Client: The target is an N-acetyltransferase domain-containing protein from Actinomycetes.

Target sequence: MGVRTARLEDVEAVTSTQIRAWKYGYRDFLPLGPLEQMTGAAAEKMWRRQWDEAITSPPTPRHRVLVAVERVMPDGDTSDASEAEEVPDSDRVVGLASHGPAEDPDVSPSTTAELLTLLIDPNHIRRGHGSRLLNATVDHLRDDGFRTVVTWVFADDHAMVGFLESAGWGEDGAERVLDMGRPIRMIRLTTDIS

Starting minibinder: GPRELKQKYLDLFRRIADVLERRKAALGPEDTEERRRIDRSLVLARDMIAAVEHFPETEQGARLISWHVRILLPPVFFFLLRVLAQ

Consultant: All structures and binding outcomes here come from computation, not measurement.

Client: What would you anticipate from Arg63→Ile in the binder?

Consultant: A large predicted decline. In helix 3, Arg63 lies against the target's Ser57 and Pro59 and hydrogen-bonds to the Ser57 backbone. Isoleucine cannot make that bond and probably lacks the reach, though the variant has no reliable modelled placement.

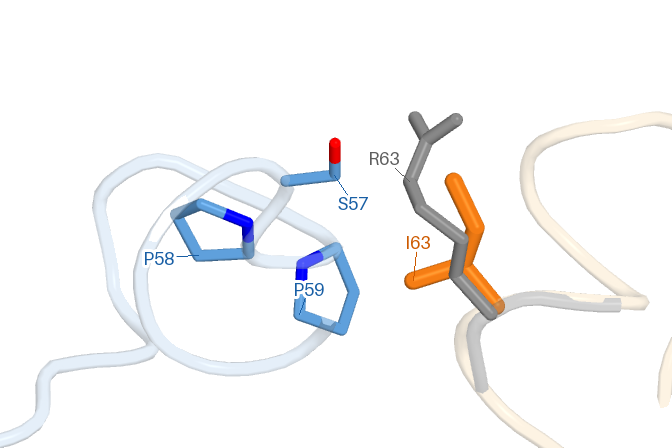
Arg63→Ile near target Ser57, Pro58 and Pro59, with the old side chain gray, the new one orange and target residues blue. Each close-up shows one of several predicted models, with close polar atoms joined by dashes; some don't hold up in repeat predictions, and the text doesn't count them.

Client: Is binding gained or reduced with Arg37→Tyr plus Gln60→Ile?

Consultant: Reduced, by prediction. The parent's Arg37, in helix 2, forms a salt bridge with target Asp179, while its Gln60, in helix 3, hydrogen-bonds to the target's Pro59 backbone. Losing either could matter, but the variant's position is uncertain and the effects are inseparable.

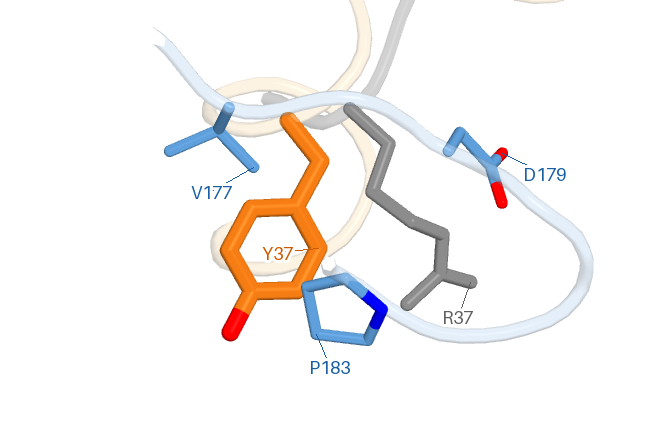
Arg37→Tyr near target Val177, Asp179 and Pro183.

Client: Where does Val76→Arg land relative to the parent?

Consultant: Below it in the predictions. Val76, in helix 4, rests against target Leu178. A long, charged side chain may fit poorly there, although no dependable bound structure emerges to confirm it.

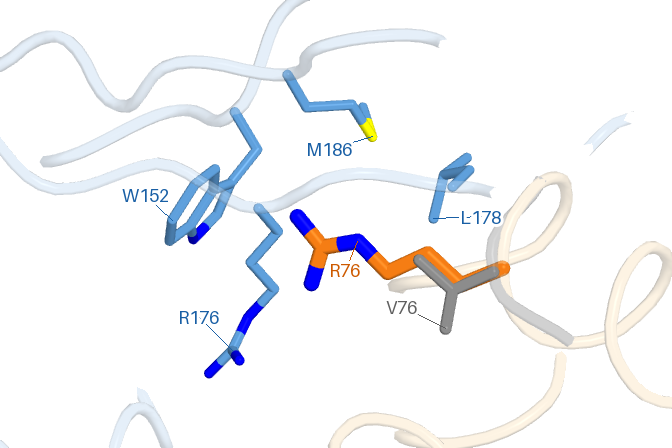
Val76→Arg among target Trp152, Arg176, Leu178 and Met186.

Client: After Leu72→Ala, does the binder hold on more or less avidly?

Consultant: More avidly, the predictions suggest, so this becomes the parent. Leu72, in helix 3, contacts target Glu114 and Leu116; alanine keeps only Leu116. Removing greasy bulk beside a charged glutamate may help, even though binder Ser66 and Val76 loosen their contacts.

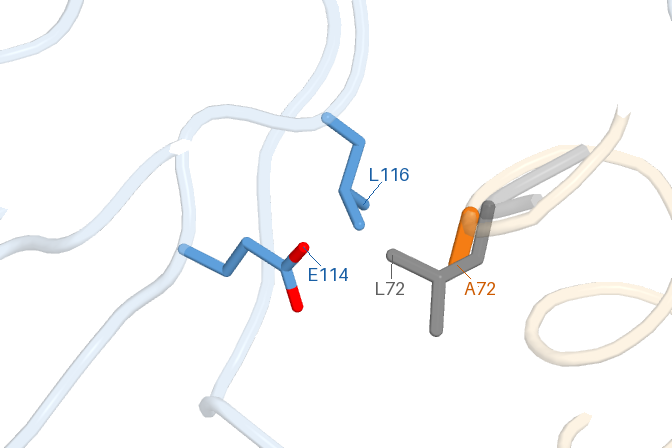
Leu72→Ala beside target Glu114 and Leu116.

Client: What would you expect from Trp67→Met?

Consultant: A steep decline in predicted binding. This helix 3 tryptophan nestles among target residues including Pro59, His63, Arg64 and Leu116. Slender methionine presumably cannot stand in for its broad ring, and the variant finds no convincing placement.

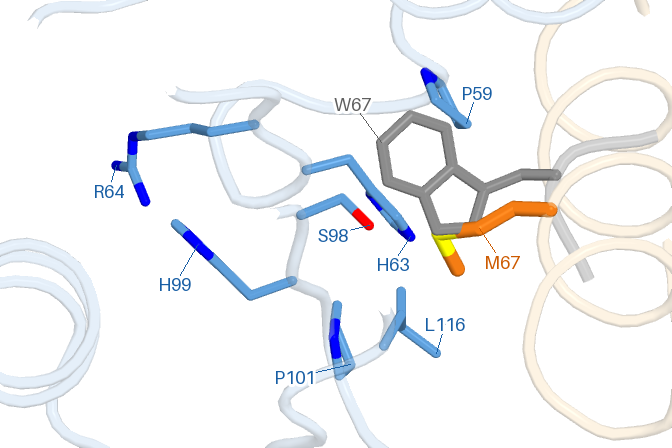
Trp67→Met, overlaid on the parent's pose, with target Pro59, His63, Arg64 and Leu116.

Client: Does Ser66→Leu gain or lose binding?

Consultant: Neither; predicted binding is about the same. Ser66, in helix 3, only grazes target Gln50 and Glu53, and leucine merely brushes Glu53, so little seems at stake. Serine stays.

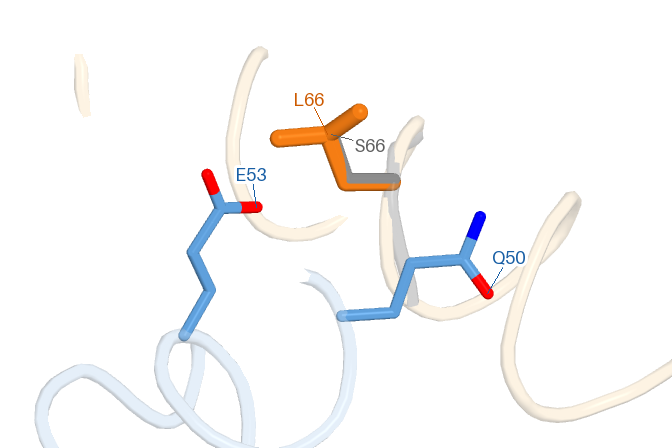
Ser66→Leu beside target Gln50 and Glu53.

Client: Where does a variant with Asp47→Ile and Arg70→Val land?

Consultant: On par with the parent, as modelled. Position 47, in helix 2, gives up a faint contact with target Pro105. In helix 3, Val70 keeps arginine's contact with target Gln50 and adds Trp47. Gains and losses here and elsewhere may cancel, and neither replacement is kept.

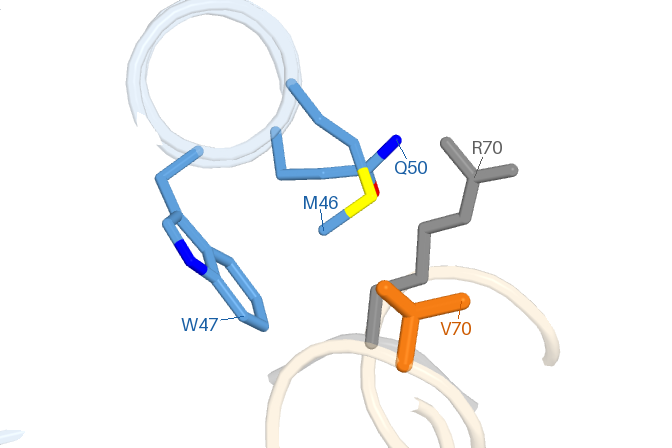
Arg70→Val near target Met46, Trp47 and Gln50.

Client: Is binding more or less avid after Arg70→Asp?

Consultant: Less avid, according to the prediction. Aspartate still touches target Gln50 and even hydrogen-bonds to it, but the binder settles differently. Since the valine-containing variant holds up, the trouble may be the added negative charge more than the missing arginine.

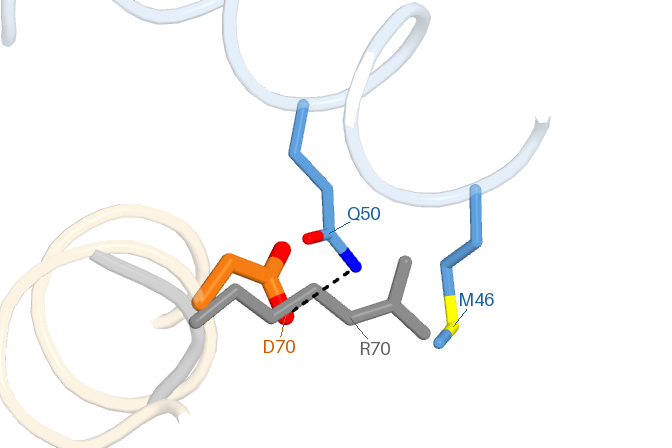
Arg70→Asp beside target Met46 and Gln50.

Client: What outcome would you anticipate for Arg63→Tyr?

Consultant: A predicted decline. Tyrosine preserves contact with target Ser57 and Pro59 and adds Glu53, but drops the hydrogen bond to the Ser57 backbone. That retained packing may explain why it costs less than isoleucine.

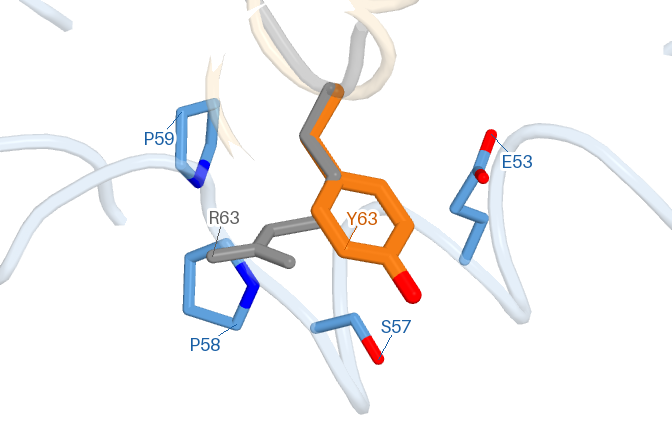
Arg63→Tyr near target Glu53, Ser57 and Pro59.

Client: Is binding gained or reduced with Leu44→Phe?

Consultant: Neither, in the predictions, so leucine stays. Leu44, in helix 2, leans on target Arg176, and phenylalanine also reaches Leu178. The binder repositions, trading its Arg37 salt bridge for others through its Arg23 and Arg40, perhaps an even exchange.

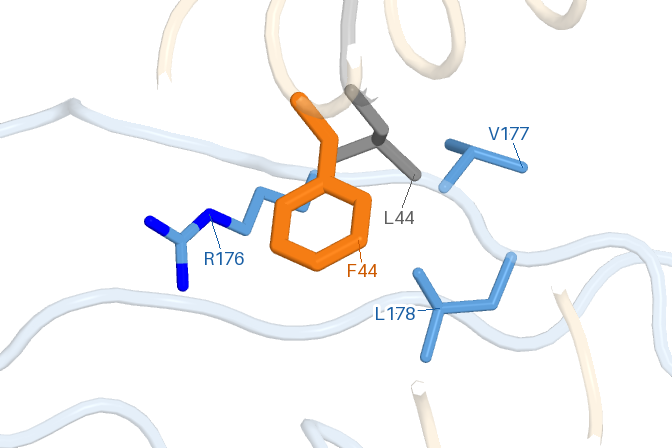
Leu44→Phe beside target Arg176, Val177 and Leu178.

Client: Where does Val76→Tyr stand against the parent?

Consultant: Below it, as computed. Valine now only skims target Arg176 and Leu178. Tyrosine presses against both and Met186, and hydrogen-bonds to Arg176, but binder Ala72 loses target Leu116. As with arginine, bulk here may disturb the neighboring fit.

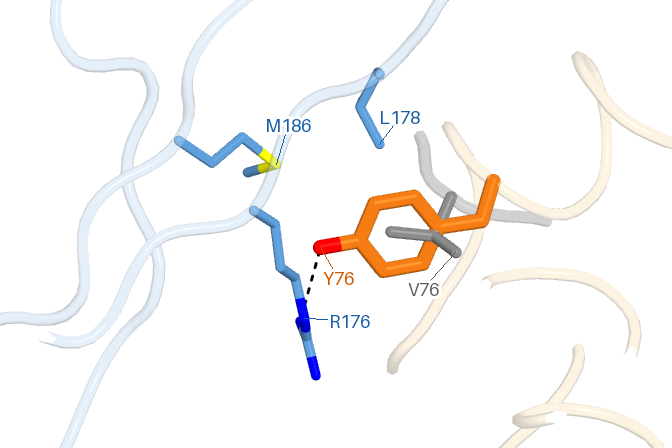
Val76→Tyr among target Arg176, Leu178 and Met186.

Client: After Phe79→Ser, does it bind more or less avidly?

Consultant: Far more avidly, the predictions suggest, making this the parent. Phe79, in helix 4, lies against target Leu178 and Asp179; serine meets Met180 instead, and binder Leu44 now reaches target Leu178. Removing the ring may relieve crowding, though the contacts hardly explain so large a gain.

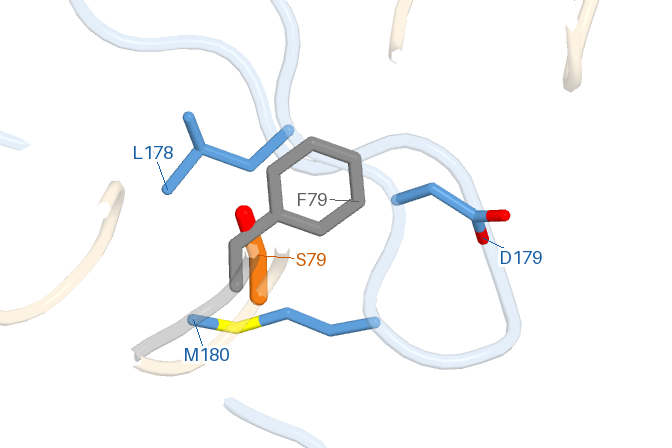
Phe79→Ser near target Leu178, Asp179 and Met180.

Client: What would you expect of Phe55→Ile?

Consultant: A decline in computed binding. From a binder loop, Phe55 rests on target Glu103, whereas isoleucine makes no lasting contact. The ring's reach probably matters.

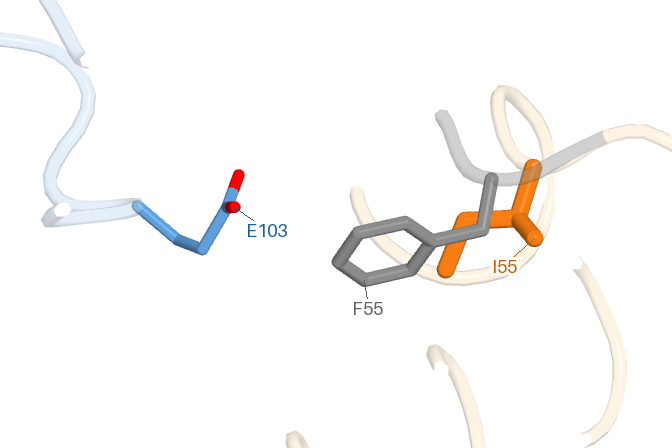
Phe55→Ile beside target Glu103.

Client: Is binding gained or reduced with His54→Arg and His68→Arg together?

Consultant: Gained, by prediction, and both carry forward. His54, in helix 2, has no stable target contact, while Arg54 forms a salt bridge with target Glu103 and hydrogen-bonds to its backbone. In helix 3, His68 just grazes that glutamate, while Arg68 lies against it and pairs with target Asp104 and Glu114. Matching this acidic patch plausibly outweighs repulsion from nearby target Arg176, but neither replacement can be credited alone.

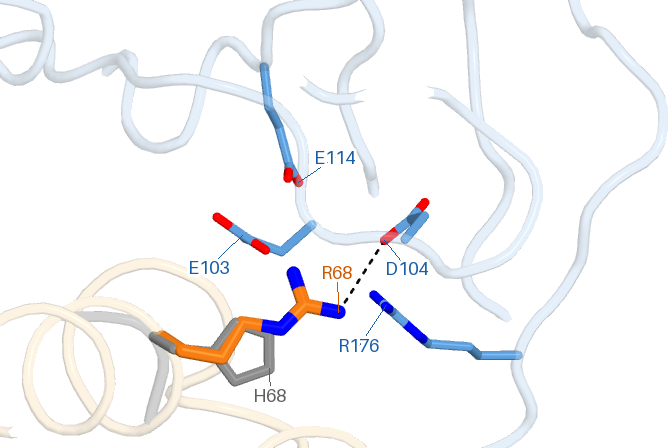
His68→Arg among target Glu103, Asp104, Glu114 and Arg176.

Client: Where does Arg40→Asn land relative to that parent?

Consultant: On par in the predictions, so arginine stays. Either side chain reaches target Val177 from helix 2, suggesting this contact needs no charge.

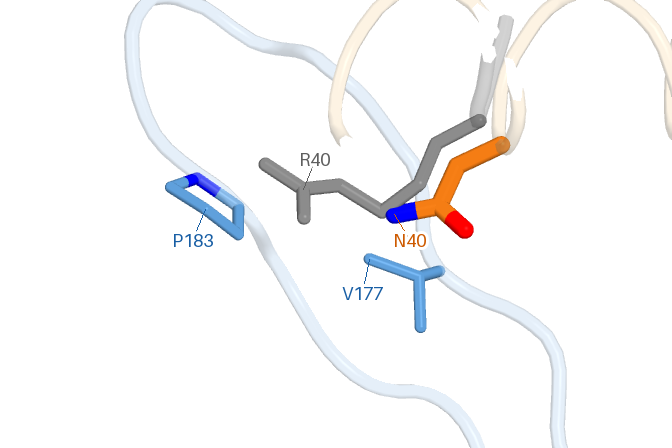
Arg40→Asn near target Val177 and Pro183.

Client: Is binding more or less avid after Ser66→Arg?

Consultant: Apparently neither; predicted binding looks unchanged, and serine stays. Serine brushes target Gln50, while arginine forms a salt bridge with target Glu53. The cost of desolvating and ordering a long side chain may offset that attraction.

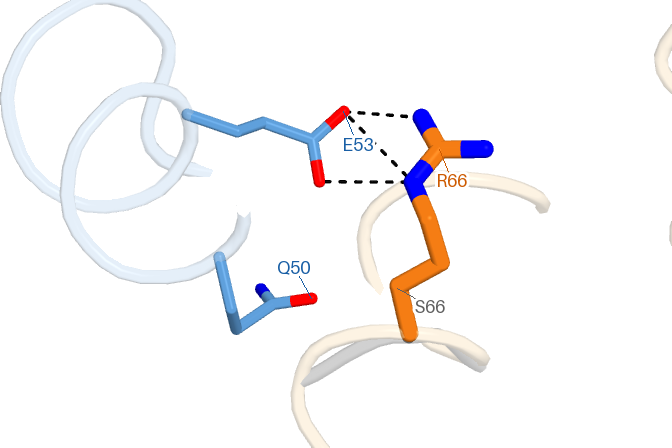
Ser66→Arg beside target Gln50 and Glu53.

Client: Which design comes out best overall?

Consultant: The one carrying Leu72→Ala, Phe79→Ser, His54→Arg and His68→Arg. It is predicted to bind far better than the start, with a confidently modelled interface.

Its sequence: GPRELKQKYLDLFRRIADVLERRKAALGPEDTEERRRIDRSLVLARDMIAAVERFPETEQGARLISWRVRIALPPVFFSLLRVLAQ

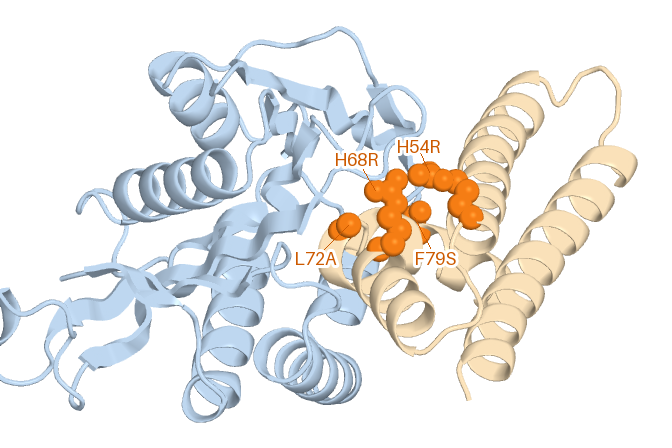
The whole final complex, with the target pale blue, the binder pale orange and side chains that differ from the start as orange spheres.

Client: What does this target want from a binder?

Consultant: The predictions favor a broad aromatic at binder position 67, with tryptophan against target Pro59, His63 and Leu116, and arginine at 63 beside the target's Ser57 loop. They also favor binder Phe55 and the Arg54–Arg68 pair at the target's acidic patch of Glu103, Asp104 and Glu114. Binder Arg37 and Gln60, judged only together, are worth retaining for their polar contacts.

The binder's Ile71, Pro74, Pro75 and Phe78 cover a largely hydrophobic target surface including Trp22, Met38, Trp47, Trp51 and Phe154, and its Arg82 hydrogen-bonds to target Gln37, though no variant tests these.

Small side chains are favored at binder positions 72 and 79, while 40, 44 and 66 tolerate the replacements tried. The predictions discourage bulk at 76, aspartate at 70, and trading the rings at 55 and 67 for smaller side chains. Extra contacts alone do not ensure better predicted binding.